Target, a DUF1836 domain-containing protein from *Ligilactobacillus*: MENFDIKLWLSDLDDHHLPKWEEFPDFELYMEQLVSLGNSYLACFSETPLTSSMINSYVKKGLMSRPEKKRYRAEHIAELIVISLLKTTYPLETIRNCIERVIRDEESVQIAYDNFSDRFNQTLHALYSGNDSISIKMPATKLECVSISEELAVRAVIYRLVSQKIMSSKNE
Starting nanobody, numbered sequentially along the chain: EVQLVESGGGLVQAGGSLGLSCSASGLTFSILQTGWYRQAPGKQREFVARIQDDGRTKYADTVKGRFTISRDNAKNTVYLQMNSLKPEDTAVYYCSSFLDSGRWYWGQGTLVTVSS

Backbone model:
């Protein structure tokens, strides 16, 4: 594998971590701006460009909140990031159920998103630094079961991304 | 091509003040928001302050009351006045602008070192 350096690629990937909620633009966005922003945030994590048709489909299927007067806010940006990452690994029905549970079980979309972003970025950094490990303990509570499932989902997305990159990389 | 250039970084003693500027050029779209971010060695980049096109501002709790963001629209320049500097403020400071194209643009950064 002389032409592909996984350590260099992982380093670059780690540098392009997911944004936190406070890093989102504090503006109501039109669809074109949302598509452009979403693609810029997801460029390192997805090979499929985001389109307005995809966003409209997510709203129609109830995965993503409806815009108000064709305007999109921070909660829509957060939902779009989560949907786009999980879509690589999970069917949309599973993603919808997960998002509904997060909204129902968390105080705010902001808190839920920042927890997801932190978990994603920490897992990515641990993988790059060679410290990634997982020890599954029997959860004692429903909350612990949910926390472990979220950690495993984030890992599944990241491990699929890394393995797909290695398998699709050209030798030469 | 859109370019953001930071200037004003340097070495300053704790308790001192420093002013940063971020000049924008090559604009084909309007700037909706400009912010300052900083990254200390071995740490993740963190938000410092931002100013919107209508003049509204926001500050990170760690800098509130010490830092002031302002703008000169005629010069396409955003300023960060940093007062009462602490060694913890040592970092590379980046400016970033969100344009109405839906894109973020980033400067190359300017180093601020606060010695005790």
């Amino acid at each position: 594998m002389e032409n592909f350096d996984i350590k260099l690629w992982l380093s670059d990937l780690d540098d392009h971590h997911l944004p936190k909620w406070e890093e989102f633009p504090d503006f109501e966005l039109y669809m074109e701006q949302l598509v452009s922003l979403g693609n810029s945030y997801l460029a390192c994590f997805s090979e499929t460009p985001l389109t307005s048709s995809m966003i409209n489909s997510y709203v129609k299927k109830g995965l993503m909140s409806r815009p108000e007067k064709k305007r999109y806010r921070a909660e829509h940006i957060a939902e779009l990031i989560v949907i786009s990452l999980l879509k690589t690994t999970y069917p949309l029905e599973t993603i919808r159920n997960c998002i509904e549970r997060v909204i129902r079980d968390e105080e705010s979309v902001q808190i839920a998103y920042d927890n997801f972003s932190d978990r994603f970025n920490q897992t990515l950094h641990a993988l790059y630094s060679g410290n990634d490990s997982i020890s599954i303990k029997m959860p004692a509570t429903k909350l612990e079961c949910v926390s472990i499932s979220e950690e495993l989902a984030v890992r599944a997305v990241i491990y699929r991304l890394v393995s797909q990159k290695i398998m699709s990389s050209k030798n030469e | 091509e859109v370019q953001l250039v930071e200037s004003g970084g340097g070495l300053v003693q704790a308790g001192g003040s420093l002013g940063l500027s971020c000049s924008a050029s090559g604009l084909t779209f309007s700037i909706l928001q400009t912010g300052w971010y900083r990254q200390a060695p071995g740490k993740q980049r963190e938000f410092v302050a931002r100013i919107q096109d209508d003049g509204r501002t926001k500050y990170a709790d760690t800098v509130k009351g010490r830092f002031t963001i302002s703008r000169d629209n005629a010069k396409n320049t955003v300023y960060l006045q940093m007062n009462s500097l602490k060694p913890e403020d040592t970092a590379v400071y980046y400016c970033s602008s969100f344009l109405d194209s839906g894109r973020w643009y980033w400067g190359q950064g300017t180093l601020v070192t606060v010695s005790s």

Structures and outcomes here are computed, not measured: each verdict reflects how favorably a structure prediction model rated that variant's interface with the target.

## Step 1: Q33E

Q33E, in CDR1, was predicted to be strongly harmful, so the starting design stayed as the reference. There, the side chain of binder Q33 hydrogen-bonded to the backbone of D26, in a target loop that also holds P25 and F27. With E33, the model settled on no reliable placement of the nanobody. That leaves no new contacts to compare, so the size of the predicted loss goes unexplained.

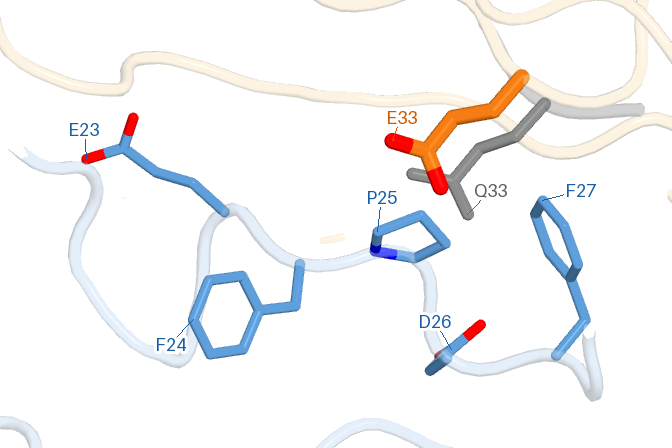
Close-up of Q33E with target residues E23, F24, P25, D26 and F27; the old side chain is gray, the new one orange and the target blue. Here and below, any dashes link polar atoms that lie close in one sampled model; the text counts only contacts that most of the models share.

## Step 2: Q52I and G102Y

The pair Q52I (CDR2) and G102Y (CDR3) was expected to reduce affinity, and neither was kept. In the reference, Q52 hydrogen-bonded to the backbone of target D26 and packed against F27, while G102 made backbone hydrogen bonds to S36 and L37 on a target helix. The variant gave no trustworthy pose. Isoleucine cannot hydrogen-bond through its side chain, which may have mattered, but the two replacements were never separated.

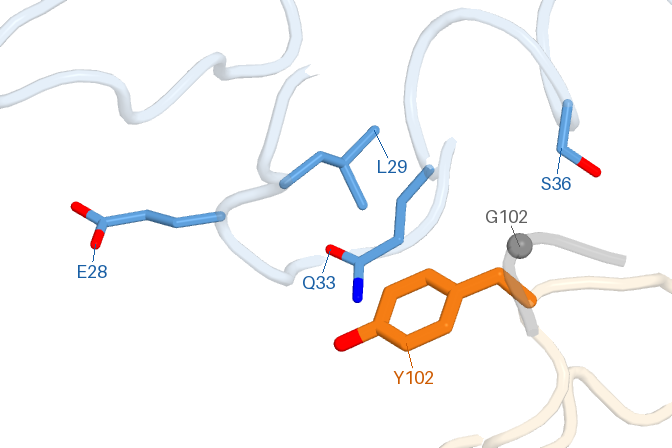
Close-up of G102Y with target residues E28, L29, Q33 and S36.

## Step 3: W104L

W104L, near the end of CDR3, was predicted to boost binding and became the new reference. W104 had packed on target P25 and Y41 and hydrogen-bonded to Y41. L104 gave up that bond and packed on L37 and Y41 instead. Elsewhere, binder Y37 gained packing on E23 and F98 gained F27, while Q52 and D53 lost their packing on F27 and S101 lost a backbone bond to S36. A smaller, purely greasy side chain probably suited the spot beside L37 better.

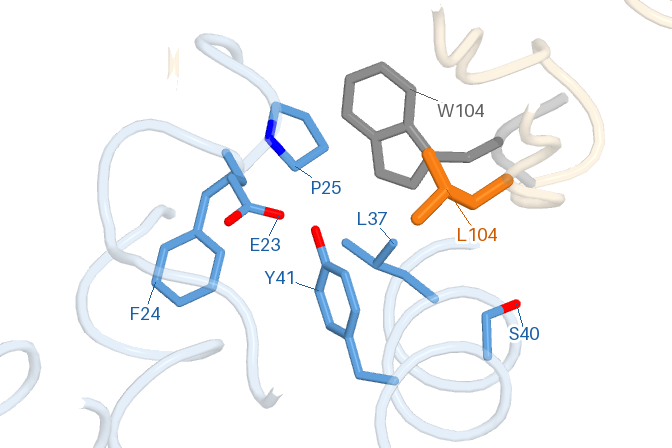
Close-up of W104L with target residues E23, F24, P25, L37, S40 and Y41.

## Step 4: S101T

S101T in CDR3 was predicted to be harmless but no improvement, so the reference kept its serine. S101 sat at the margin of the interface, only just within reach of target S36, and T101 was similarly peripheral, near E32, Q33 and S36. Other contacts shifted: R103 gained a backbone hydrogen bond to S36, while binder Q33 and Q52 lost their bonds to D26 and D100 lost its bond to target Q33. Serine and threonine are both small and carry a hydroxyl, which fits the near-neutral result.

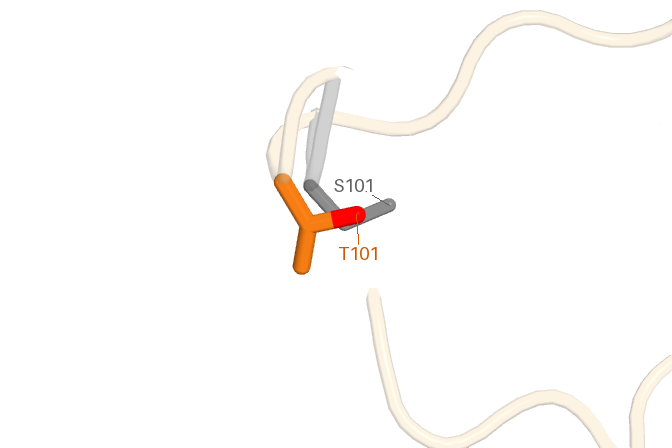
Close-up of S101T, where no target residue is close enough to be drawn.

## Step 5: K58S

Replacing K58 with serine, in CDR2, was expected to diminish binding, and the reference was unchanged. K58 had formed a salt bridge with target E22; S58 held no lasting contact with the target. New bonds from R45 to H17 and from R50 to the backbone of F24 did not rescue the prediction, and L104 exchanged packing on Y41 for packing on S40. The likely cause is the lost positive charge opposite an acidic residue.

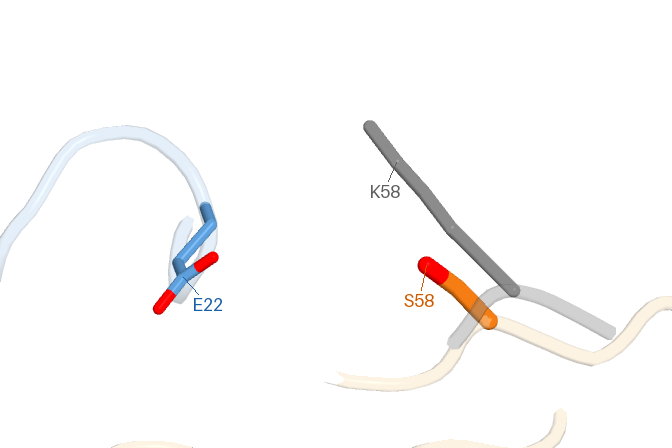
Close-up of K58S with target residue E22.

## Step 6: L32V

L32V in CDR1 underperformed the reference in silico and was dropped. Both leucine and valine packed on target F27, so the direct contact survived. Around it, binder Q33 lost its packing on F27, R50 its packing on D26, and D100 its hydrogen bond to target Q33, against one new backbone bond from R103 to S36. Valine is the smaller side chain and may have filled the space against F27 less well.

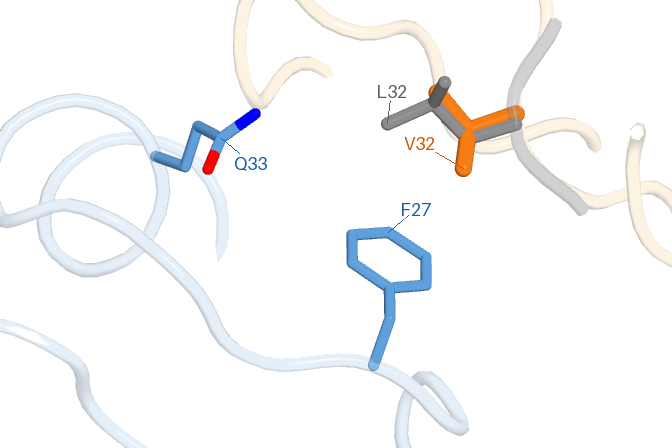
Close-up of L32V with target residues F27 and Q33.

## Step 7: R50L

A predicted loss followed from R50L in CDR2, and arginine stayed in the reference. R50 had hydrogen-bonded to the backbone of target E22 and had both packed on D26 and formed a salt bridge with it. L50 was left with only a marginal approach to E22. Binder R56 picked up a salt bridge to D26 and Q44 packed on H125, but L104 lost L37. Leucine has no charge to offer this acidic stretch, which probably explains the result.

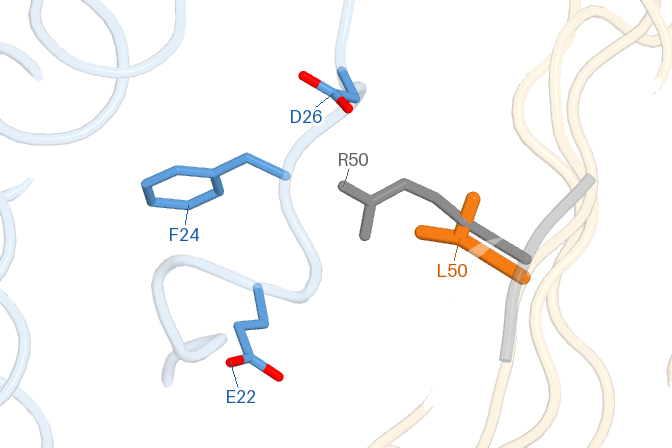
Close-up of R50L with target residues E22, F24 and D26.

## Step 8: Q33E and R50K

Q33E (CDR1) and R50K (CDR2), made together, were predicted to enhance affinity, and both were carried into the new reference. E33 kept the hydrogen bond to the backbone of target D26 and packed on P25 rather than F27. K50 gave up the D26 contacts but bonded to the backbones of E22 and F24. Q52 regained its packing on F27.

K50 preserved the positive charge that L50 had removed, a plausible part of the gain. Still, the credit belongs to the pair: Q33E alone had fared badly in step 1, though that was before W104L, and R50K was never tested by itself.

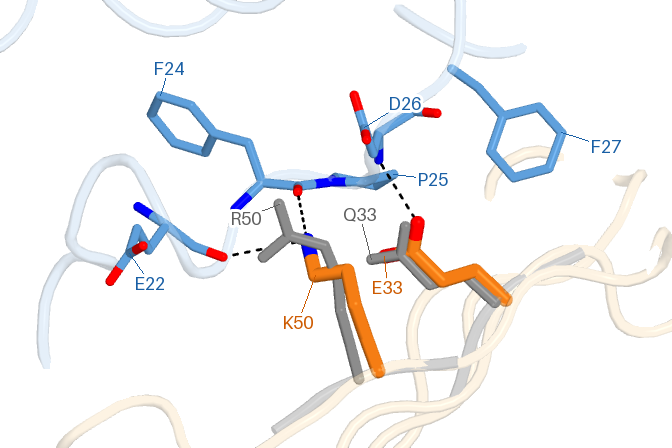
Close-up of Q33E and R50K with target residues E22, F24, P25, D26 and F27.

## Step 9: L32Y and R103H

L32Y (CDR1) with R103H (CDR3) brought a large predicted loss, leaving the reference as it was. L32 had packed on target F27, while R103 sat at the edge, close to S36 and S40 without a firm contact. The model found no dependable pose for the double variant. Tyrosine is bulkier and more polar than leucine, which may not have suited the site facing F27, but the blame cannot be divided between the two replacements.

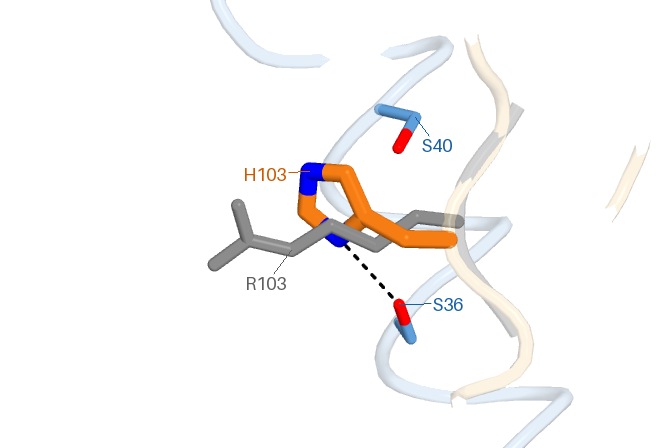
Close-up of R103H with target residues S36 and S40.

## Step 10: E33D

E33D in CDR1 was predicted to be severely harmful, so glutamate remained. E33 had packed on target P25 and hydrogen-bonded to the backbone of D26; with D33, no convincing pose emerged. Aspartate carries the same charge on a shorter side chain, so reach, rather than charge, is the likelier problem.

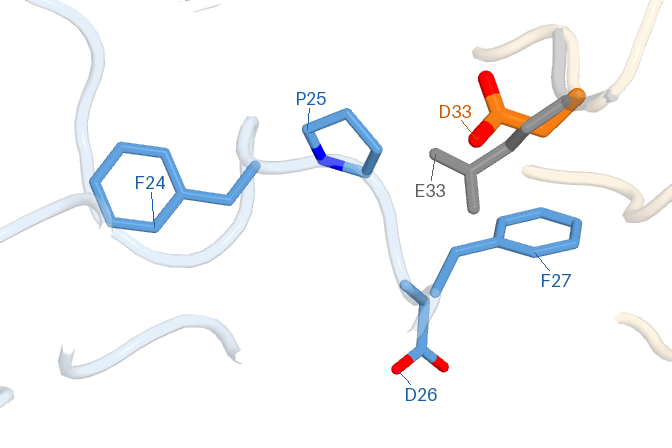
Close-up of E33D, the variant laid onto the earlier design's pose, with target residues F24, P25, D26 and F27.

## Step 11: Q52E and S101D

Q52E (CDR2) and S101D (CDR3) together far underperformed the reference in silico and were discarded. Q52 had bonded to the backbone of target D26 and packed on F27, and the backbone of S101 had bonded to S36. In the variant the nanobody docked differently: E52 packed on L143, away from the original site, and D101 had no stable partner. Two added negative charges near target D26 and E32 may have disfavored the old pose, though the pair does not show which mattered more.

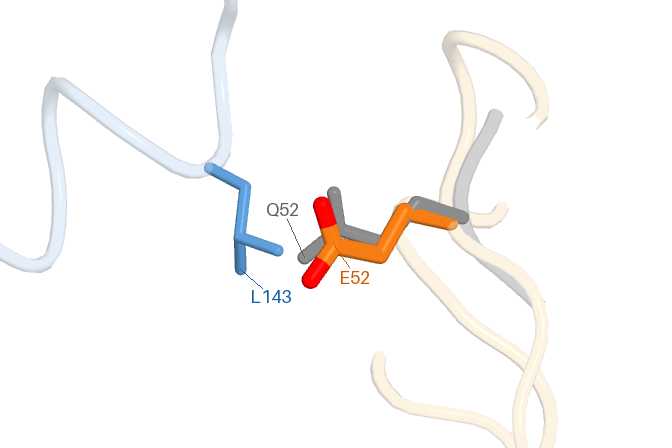
Close-up of Q52E, the old binder laid onto the new pose, with target residue L143.

## Step 12: L104H

L104H in CDR3 was expected to reduce affinity sharply, and leucine was retained. The listed contacts alone do not explain why: H104 still packed on target L37 and Y41, Q44 gained a bond to the backbone of N121, F98 gained F27, and G102 regained its backbone bond to S36. Only the packing of Q52 on F27 disappeared. One inference is that histidine, being more polar, was a poorer match for the greasy surface of L37.

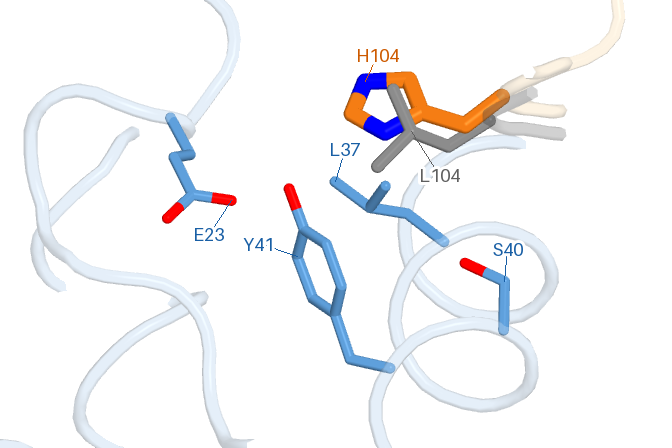
Close-up of L104H with target residues E23, L37, S40 and Y41.

## Step 13: F98L

F98L in CDR3 was predicted to be helpful and entered the reference. F98 had packed on target P25, L29 and L37; L98 packed on P25 and F27. Framework residues gained contacts: Q39 bonded to D15, the backbone of G42 to H125, and Q44 to D14. In exchange, E33 and Q52 lost their bonds to the backbone of D26. The smaller leucine may have let the nanobody settle closer along its framework side, but that is only an inference.

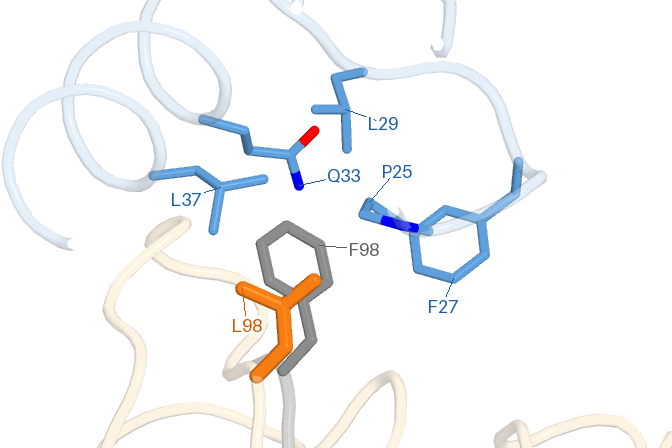
Close-up of F98L with target residues P25, F27, L29, Q33 and L37.

## Step 14: R56K and L104F

R56K (CDR2) and L104F (CDR3) were together predicted to diminish binding greatly, and the reference stood. R56 had only skirted target D26, and K56 made no lasting contact. L104 had packed on L37, S40 and Y41; F104 kept L37 and Y41 but lost S40. Q52 also lost its hydrogen bond to D26. The larger, flat phenylalanine may have fitted less well, but its effect was not isolated from that of R56K.

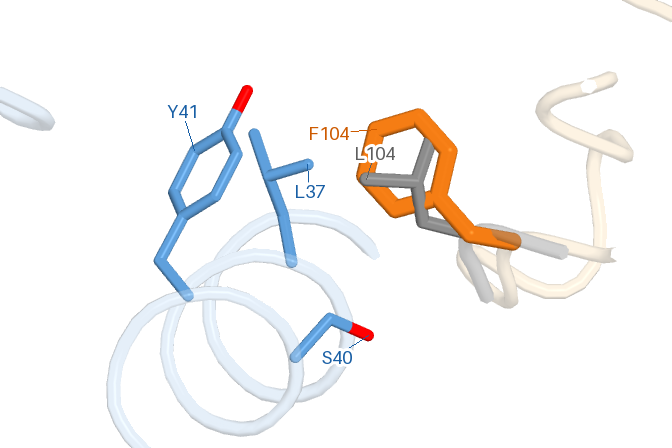
Close-up of L104F with target residues L37, S40 and Y41.

## Step 15: L98Q and S101G

For L98Q and S101G, both in CDR3, the model expected a large loss of affinity, and neither was adopted. L98 had packed on target P25 and F27, while S101 lay loosely near E32, Q33 and S36. No reliable pose came back. Glutamine is polar where leucine had made greasy contacts, a reasonable suspect, yet the contribution of S101G remains unknown.

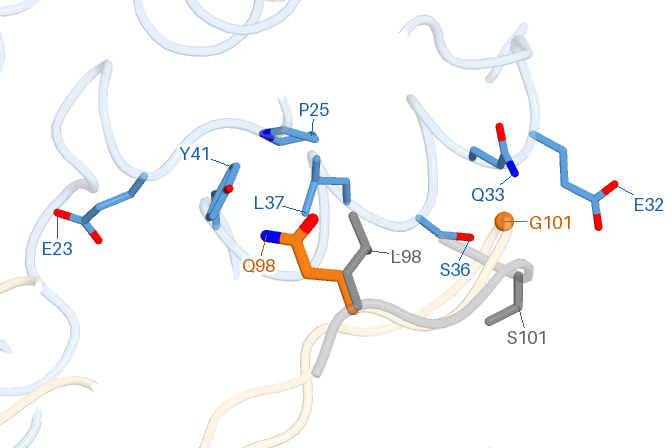
Close-up of L98Q and S101G, the variant laid onto the earlier design's pose, with target residues E23, P25, E32, Q33, S36, L37 and Y41.

## Step 16: K58N

K58N in CDR2 was predicted to be very harmful, and lysine stayed. K58 had packed on target E22; N58 lost that and came only marginally near D26. A new backbone hydrogen bond from L104 to S40 did not compensate. As with K58S, the replacement removed a positive charge beside E22, the probable reason for the loss.

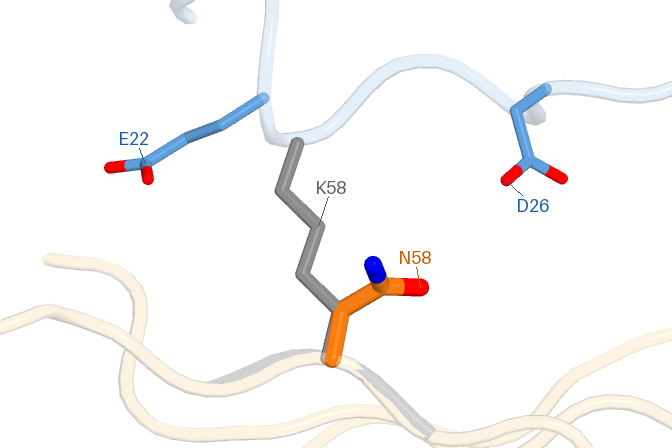
Close-up of K58N with target residues E22 and D26.

## Step 17: S101T

S101T, now tried on the updated reference, was again predicted to be essentially neutral, and serine was kept. S101 had hovered near target E32, Q33 and S36; T101 made a backbone hydrogen bond to S36. Since the backbone makes that bond, the side chain seems to matter little when exchanged for one so similar.

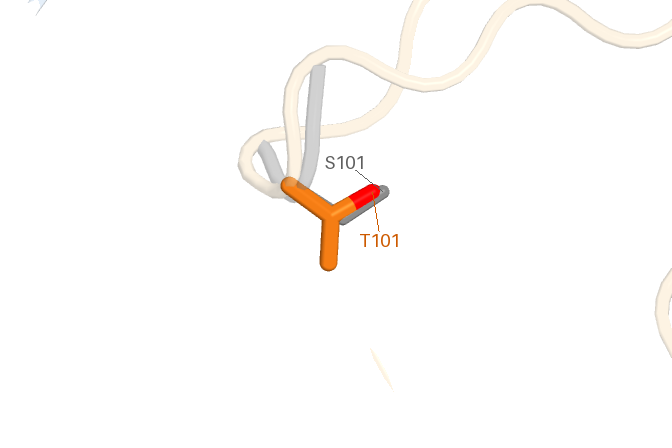
Close-up of S101T, where no target residue is close enough to be drawn.

## Step 18: L32D

L32D in CDR1 carried a large predicted loss and was rejected. L32 had packed on target F27, and with D32 the model reached no credible pose. A charged side chain is a poor partner for a greasy aromatic ring, which likely accounts for the result.

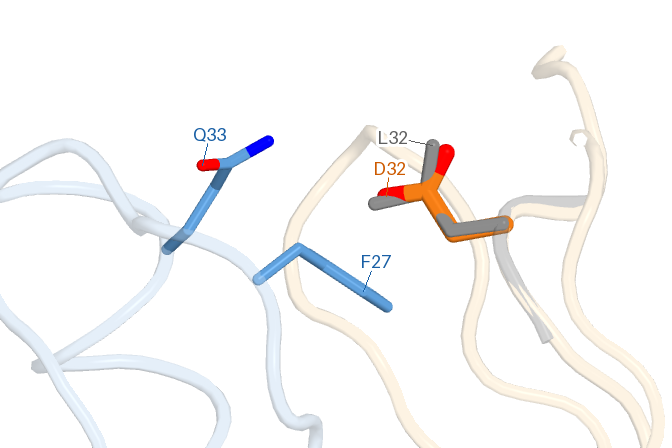
Close-up of L32D, the variant laid onto the earlier design's pose, with target residues F27 and Q33.

## The overall best

The best design was the reference set in step 13, carrying Q33E, R50K, F98L and W104L. It was predicted to outperform the starting nanobody by a wide margin.

Final nanobody: EVQLVESGGGLVQAGGSLGLSCSASGLTFSILETGWYRQAPGKQREFVAKIQDDGRTKYADTVKGRFTISRDNAKNTVYLQMNSLKPEDTAVYYCSSLLDSGRLYWGQGTLVTVSS

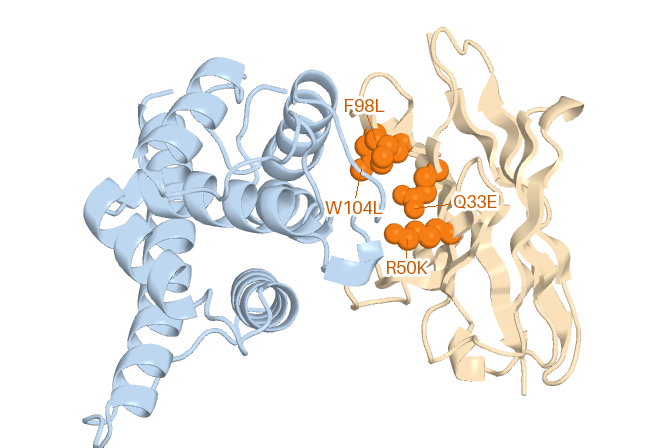
The whole final complex, target pale blue and binder pale orange, with the side chains that differ from the start as orange spheres.

## What this target wants from a binder

The predictions favor greasy, mid-sized side chains in three places. At binder position 32, leucine against target F27 beat valine and aspartate; tyrosine also failed, but alongside R103H. At 98, leucine beat phenylalanine, and glutamine failed in a pair. At 104, leucine against L37, S40 and Y41 beat tryptophan and histidine, with phenylalanine losing only in company with R56K.

They also favor positive charge facing the target's acidic stretch. Lysine at 58, beside E22, outdid both serine and asparagine. At 50, leucine was worse than arginine, while lysine did well together with E33. Position 33 is subtler: glutamate was favored with K50 and L104 in place, but not in the original design, and the shorter aspartate was not tolerated.

Q52, which reaches D26 and F27, is best left alone, although both of its replacements were tested in pairs. The same caution covers G102, whose backbone bonds to L37. Position 101 accepts serine or threonine equally; aspartate and glycine appeared only in losing pairs. Framework residues Q39, G42, Q44, R45 and F47 also touch the target in the final model, but none was varied, so their importance is untested.

Overall, the predictions advise against removing positive charge near E22 and D26, and against putting polar or charged groups where leucine meets F27 or L37.